A nanobody against an anti-sigma factor antagonist from Catellatospora

The target, a Catellatospora anti-sigma factor antagonist or possibly one domain of it: MAVASVDVHGDDPREAVVAVSGEIDLAVREDLLNTLHHAIHATAATAVVVDLSRVTFMDSTGLHVLLTSHKSALGSGVGFSVVGATGLVHRLLAVTGMLGLLTGETDTGEHADADLSPTADRPSTAARRRSDPPAGDV

The starting nanobody, numbered sequentially along the chain: EVQLVESGGGLVQAGGSLRLSCAASGFTISDYFMGWYRQAPGKQRVVVASILFGDFTSYPDSVKGRFTISRDNAKNTVYLQMNSLKPEDTAVYYCAKIDLRSYELDHWGQGTQVTVSS

Co-folded model of the target and the binder:
């Protein structure tokens, strides 16, 4: 498990890419908020993209930061999107109904792998990262 | 002991409206994220509405503009107003409390059947 970090990348000053790795929880809340606030309000960026491809866990603190920043960007006319969510983080966005809002993914997940039924069998927390898509779980 | 009891389902003609209720006990709904989910026969259970912190609400495109989630904290009850119902809205509708630490919908009600006929 790595301590989460937040890095800003991008060659185009009109698009700020904020890459996050590790676990998003209270420990990174301020850094992530400040980074996103700066990208939205203090740069020439007209779009902010949050890359979650290296994020292994996100709790309600992380979701709050993303939704707060999305609202702020909307109010400032700045595009705001999230990319790269996988595994448990993708499941978090799915169960809260945030996939469309934050990622732009369509409702096609209603027919794909977005089964939200309770998990009947979970491995230990260290190994449990799947959203229980296999047959027989539901 | 947490309990969620859905009610208000039934048979309705296409274009009609229903209001579902989810009465909660054993916890305070304003302290949690709540959602409405549906499962049609042979299909996966999917989200149709959620209400998060600051009463932020979210809907998939298939129901946006037709469905509205709300809550009454005094009654500890979550509602789903469904307007302009279509046959494809036919499903069992479930209310759930969202657990963001485990990524599980850790408490479900028994569901209420909604059937939309043409």
């Amino acid at each position: 498990m790595a301590v989460a970090s937040v890095d800003v990348h991008g060659d185009d000053p009109r698009e700020a890419v904020v890459a996050v790795s590790g676990e998003i929880d209270l420990a990174v809340r301020e850094d992530l908020l400040n980074t996103l606030h700066h990208a939205i309000h203090a740069t020439a960026a007209t779009a902010v993209v949050v890359d979650l491809s290296r994020v292994t866990f996100m709790d309600s603190t992380g979701l709050h930061v993303l939704l707060t920043s999305h609202k702020s960007a909307l109010g400032s006319g700045v595009g705001f999107s999230v990319v790269g969510a996988t595994g448990l983080v993708h499941r978090l966005l799915a169960v809260t109904g945030m996939l469309g809002l934050l990622t732009g993914e369509t409702d096609t997940g209603e027919h794909a792998d977005a089964d939200l039924s309770p998990t009947a069998d979970r491995p230990s927390t260290a190994a449990r990262r799947r959203s229980d898509p296999p047959a027989g779980d539901v | 002991e947490v309990q969620l009891v859905e009610s208000g389902g039934g048979l309705v003609q296409a274009g009609g409206s229903l209001r579902l209720s989810c009465a909660a006990s054993g916890f305070t709904i304003s302290d949690y994220f709540m959602g409405w989910y549906r499962q049609a026969p042979g299909k996966q259970r999917v989200v149709v509405a959620s209400i998060l912190f600051g009463d932020f609400t979210s809907y998939p495109d298939s129901v946006k503009g037709r469905f509205t989630i709300s809550r009454d904290n005094a009654k500890n009850t979550v509602y789903l107003q469904m307007n302009s119902l279509k046959p494809e809205d036919t499903a069992v509708y479930y209310c759930a409390k969202i657990d963001l630490r485990s990524y599980e919908l850790d408490h479900w009600g028994q569901g209420t059947q909604v059937t939309v006929s043409s």

All structures and binding outcomes described here were predicted by computation, and none was measured in an experiment.

The first step introduced L52Y into the nanobody's CDR2, and the variant underperformed in silico against its parent, the starting design. Leu52 had rested against Met98 of the target, whereas the tyrosine variant could not be placed with confidence. A longer, more polar side chain may have fitted this nonpolar contact poorly. Leucine was retained.

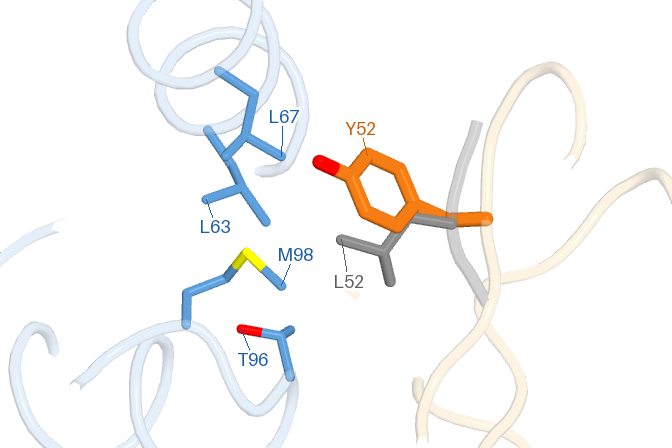
L52Y overlaid on the parent's pose near target Leu63, Leu67, Thr96 and Met98, with the old side chain in gray, the new one in orange and target residues in blue. Dashes in these pictures mark polar contacts in a single prediction; the discussion ignores those that don't recur across predictions.

The second step combined F53P in CDR2 with L105P in CDR3 and was predicted to be strongly deleterious. In the parent, Phe53 lay against the target's helical residues Leu63, His64 and Leu67, and Leu105 met target Val95 and Leu116. No reliable pose emerged for the variant. Proline restricts the backbone and lacks an amide hydrogen, so either mutation could have distorted its loop. Both were discarded.

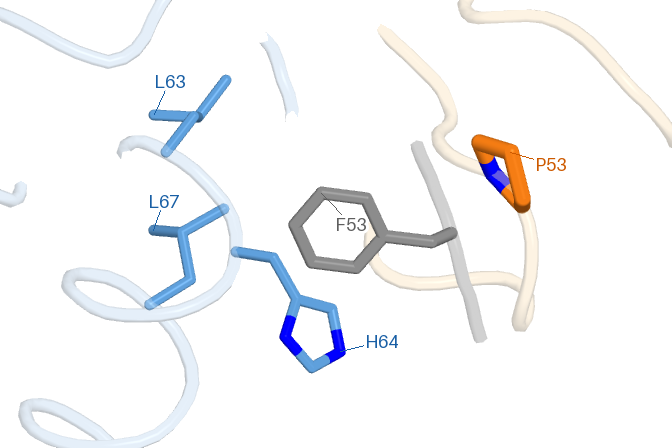
F53P overlaid on the parent's pose, beside target Leu63, His64 and Leu67.

Next came S102W in CDR3, which was predicted to be neutral. Ser102 had no stable partner, and the tryptophan reached target Arg130. Elsewhere, nanobody Ser58 gained a contact with Met98, while Gln44 and Leu105 lost theirs with target Asp115 and Val95, respectively. These changes may have offset one another, and the parent was kept.

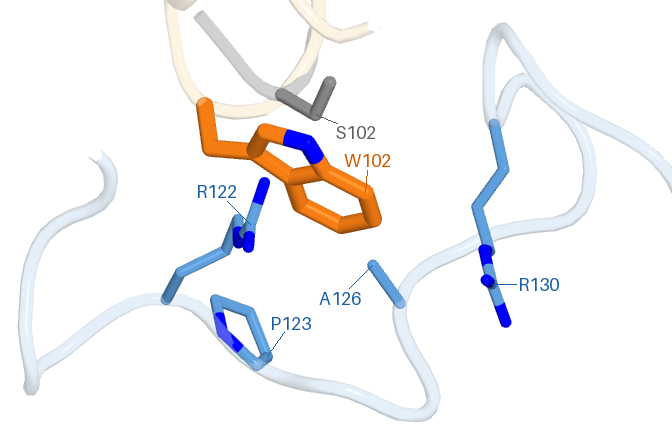
S102W with target Arg122, Pro123, Ala126 and Arg130.

With S50F in CDR2, the modelled interface deteriorated. Ser50 had formed a hydrogen bond to the backbone of target Thr96, and the variant had no dependable binding geometry. A phenyl ring cannot replace that bond and probably needed more room than was available so near the target's main chain. The mutation was dropped.

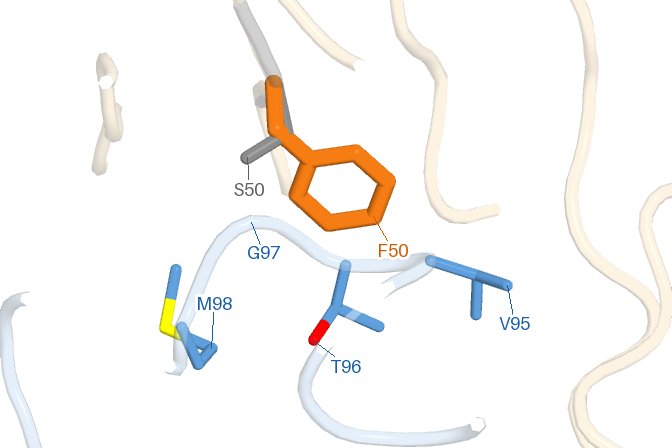
S50F superimposed on the parent's pose, with target Val95, Thr96, Gly97 and Met98.

The fifth step, S102D, left the computed performance essentially unchanged. Like serine, aspartate found no lasting contact at this CDR3 position, so its charge apparently had little to act on. Nanobody Ser58 again met target Met98, but the variant was not carried forward.

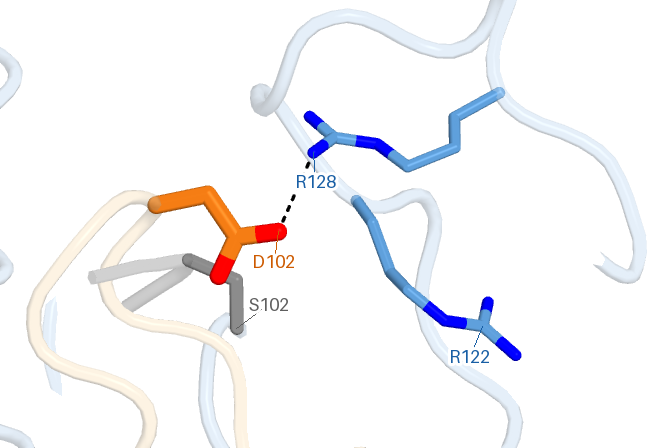
S102D with target Arg122 and Arg128.

The CDR3 mutation L100I performed on a par with the parent in silico. Leucine had contacted target Ser60 and Leu92, while isoleucine, which branches closer to the backbone, only grazed Ser60. The lost packing was either of modest value or balanced by the contact that nanobody Ser58 gained with Met98. Leu100 stayed.

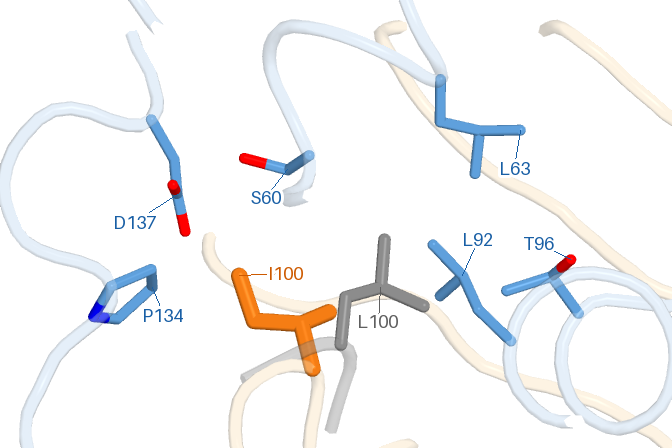
L100I with nearby target residues, including Ser60, Leu63, Leu92 and Thr96.

The seventh step paired L52P and S58Q in CDR2, with a neutral predicted result. Pro52 preserved the contact with target Met98, consistent with position 52 accepting a compact residue more readily than tyrosine. Gln58 exchanged serine's hydrogen bond to the Gly97 backbone for packing against target Met98 and Leu101. The pose shifted, giving nanobody Phe33 and Trp108 new interactions while Gln44 and Leu105 lost theirs. Neither mutation was adopted.

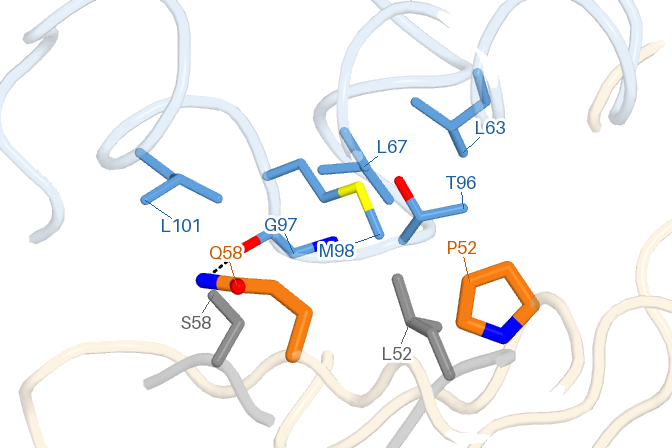
S58Q and L52P among target Leu63, Leu67, Thr96, Gly97, Met98 and Leu101.

F33P, in CDR1, made no appreciable difference to predicted binding. Phe33 had only brushed target Leu63, and proline had no persistent contact, so there was apparently little to lose. As the nanobody repositioned, its Ser58 hydrogen bond moved from the backbone of Gly97 to that of Thr96, and its Ser50 replaced Ile98 in packing against Thr96. The parent remained unchanged.

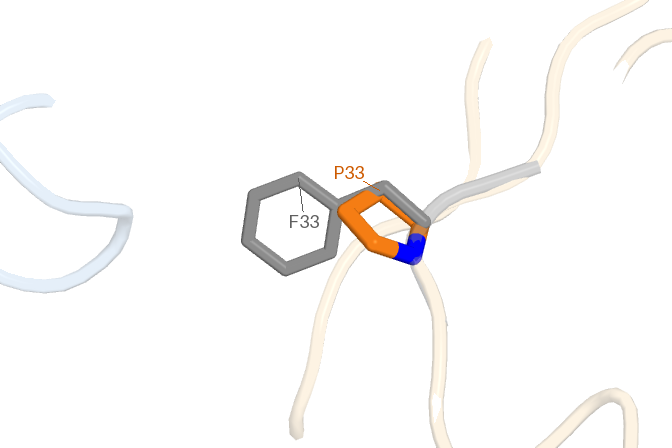
F33P with the parent overlaid on the new pose and no target residue close enough to draw.

The ninth step brought F53V and F56W together in CDR2, and the variant roughly matched the parent in silico. Val53 gave up the contacts with target Leu63, His64 and Leu67. Phe56 had touched target Leu67, Met98 and Leu101, whereas in the shifted pose Trp56 lay against His64 and Lys71 and hydrogen-bonded to His64, as an indole can and a phenyl ring cannot. The ring at position 53 thus seemed dispensable, although tryptophan may have compensated for it. The pair was set aside.

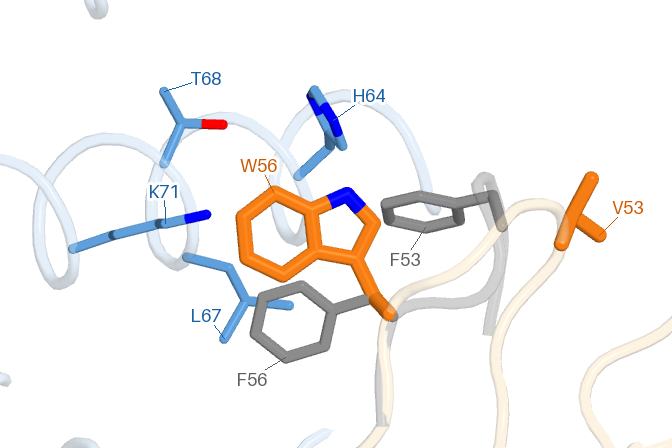
F56W and F53V near target His64, Leu67, Thr68 and Lys71, with the parent overlaid on the new pose.

S50Q, also in CDR2, was predicted to be deleterious. In place of a complex with serine bonded to the target's Thr96 backbone, there was no trustworthy pose. Glutamine can form hydrogen bonds, yet it underperformed as phenylalanine had, suggesting that this position needed a small side chain and that polarity alone was insufficient. Serine was kept.

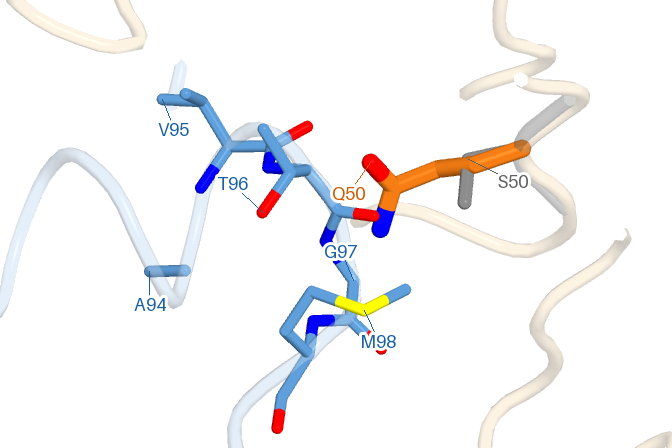
S50Q overlaid on the parent's pose, beside target Ala94 through Met98.

After E104Y in CDR3, the modelled interface neither improved nor deteriorated. Glutamate had made glancing contact with target Thr119, while tyrosine leaned against Arg122 and Pro123. Aromatic rings often associate with arginine and proline, but this loop region may have been too mobile to reward the contact. The mutation was not retained.

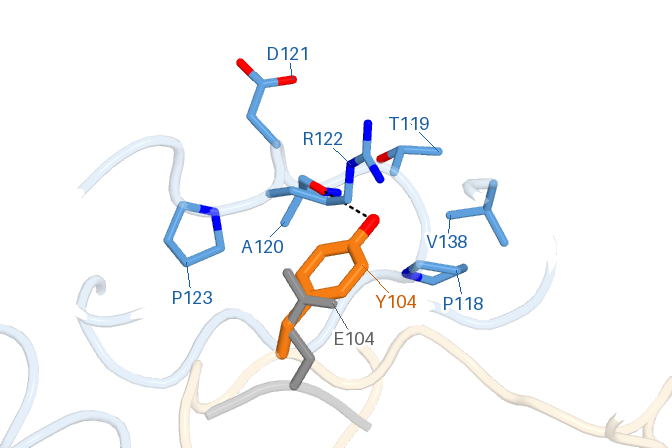
E104Y with target Pro118 through Pro123 and Val138.

The twelfth step combined F53T in CDR2 with S102T in CDR3, and the variant outperformed the parent in silico. Thr53 relinquished phenylalanine's packing against target Leu63, His64 and Leu67 and only skimmed Ser60 and His64. Thr102 lightly touched target Leu88 and Arg91, where serine had had no steady partner. These faint contacts did not themselves explain the gain, which may have come from a change of pose. Nanobody Phe33, Ser50 and Leu52 now met Leu92, Thr96 and Leu63, respectively, while Ile98 left Thr96 and Leu100 left Ser60. Neither mutation was tested alone, so the credit belonged to the pair, and this variant became the parent.

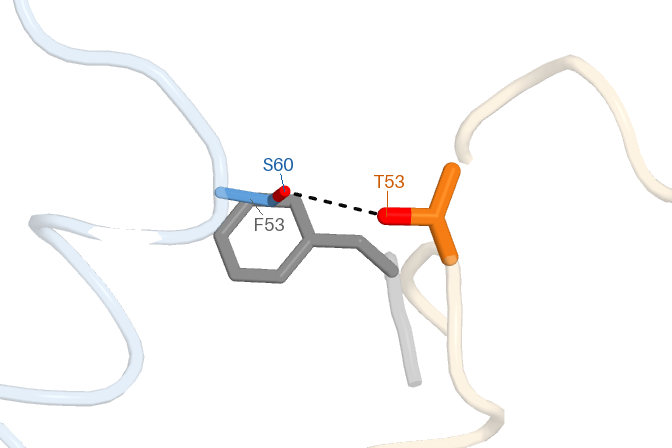
F53T beside target Ser60, with the earlier nanobody overlaid on the new pose.

On this parent, Y103P in CDR3 caused the modelled interface to deteriorate. Tyr103 had lain against target Leu88, Arg91 and Leu92, hydrogen-bonding to the Met58 backbone and, through its own backbone, to Arg91. Proline kept only the packing with Arg91 and Leu92. A shift restored the earlier contacts of nanobody Ile98 and Leu100 but removed those just gained by Phe33 and Leu52. Losing tyrosine's reach and hydrogen bonds was a likely cause, and the mutation was rejected.

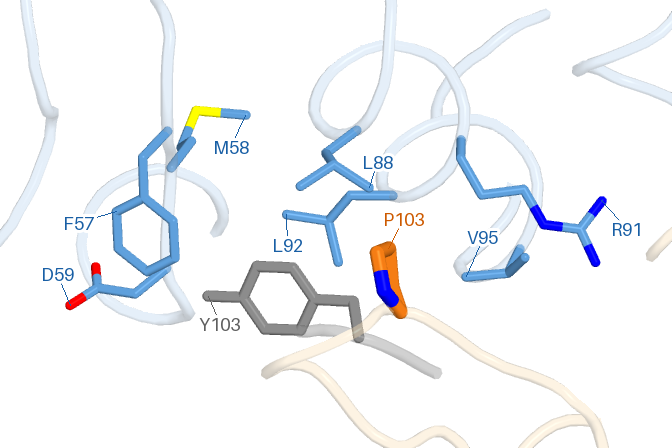
Y103P with target Phe57, Met58, Asp59, Leu88, Arg91, Leu92 and Val95.

The fourteenth step, S58L in CDR2, was predicted to be strongly beneficial. In the parent, Ser58 touched target Met98, whereas leucine engaged Leu67, Thr96 and Met98 together. The pose adjusted, and nanobody Leu52 lost its contact with Leu63. A branched hydrocarbon probably suited this largely nonpolar patch better than a small hydroxyl group. Polar glutamine had brought no such gain, though it was tried alongside L52P and on the earlier parent. S58L was carried forward.

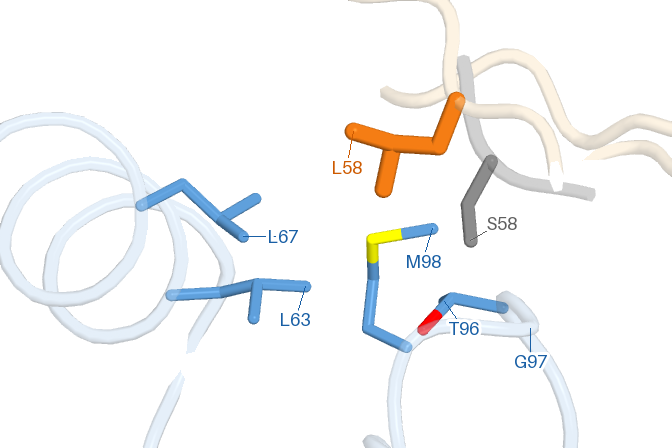
S58L with target Leu63, Leu67, Thr96, Gly97 and Met98.

Y103H, made in CDR3 of the Leu58 parent, underperformed by a wide margin in silico. Histidine still contacted target Leu88, Arg91 and Leu92, but it lost Phe57 and hydrogen-bonded to the backbone of Leu88 instead of Met58. In the altered pose, nanobody Ser50 also ceased to pack against Thr96. Together with the proline result, this suggested that position 103 had to span from the target's helix to the Met58 loop, beyond histidine's reach. Tyrosine was retained.

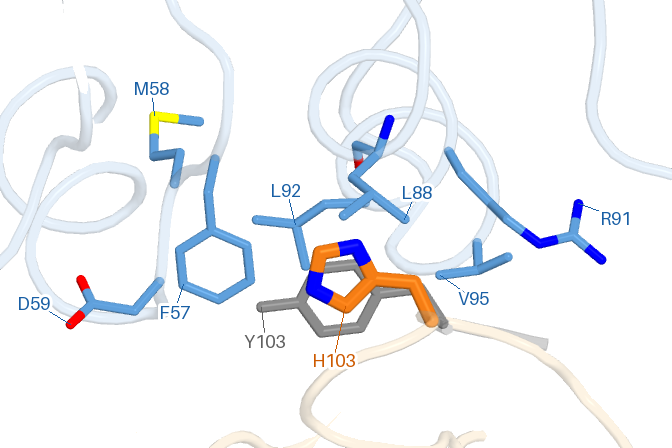
Y103H with target Phe57, Met58, Asp59, Leu88, Arg91, Leu92 and Val95.

S30G in CDR1 was predicted to be neutral. Although the pose moved, neither serine nor glycine held a contact with the target, so removing the side chain presumably cost little. The parent was kept.

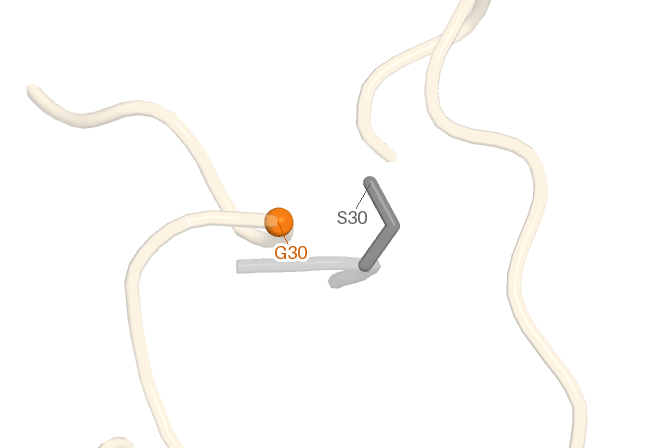
S30G, with no target residue near enough to be shown.

The best design overall carried F53T, S58L and S102T. It far outperformed the starting nanobody in silico, and its interface was predicted with moderate confidence.

Its sequence was: EVQLVESGGGLVQAGGSLRLSCAASGFTISDYFMGWYRQAPGKQRVVVASILTGDFTLYPDSVKGRFTISRDNAKNTVYLQMNSLKPEDTAVYYCAKIDLRTYELDHWGQGTQVTVSS

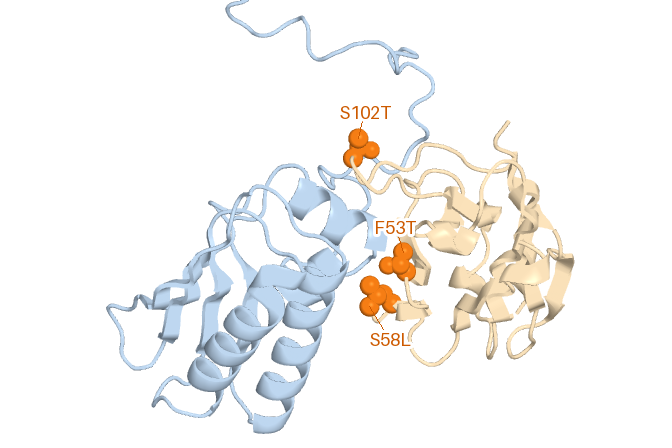
The whole final complex, with the target in pale blue, the nanobody in pale orange and the side chains changed by F53T, S58L and S102T as orange spheres.

The predictions favored a binder that covered the target from Leu88 to Met98, along with the neighboring helix bearing His64 and Leu67. The clearest preferences on the nanobody were for an aliphatic leucine at 58, bridging target Leu67, Thr96 and Met98, a tyrosine at 103, long enough to bond to the Met58 backbone, and a small serine at 50, bonded to the Thr96 backbone. Around them, nanobody Phe33, Phe56, Ile98 and Leu105 supplied nonpolar packing. Framework Tyr37, Val47 and Trp108 added contacts, including a hydrogen bond from Tyr37 to the Val95 backbone, but were never varied.

Threonines at nanobody positions 53 and 102 were favored as a pair, while new aromatic contacts from 102 or 104 to the target's C-terminal region brought no predicted benefit. The changes to avoid, according to the predictions, were larger residues at 50, tyrosine at 52, shorter replacements for Tyr103, and prolines at 53 and 105 together.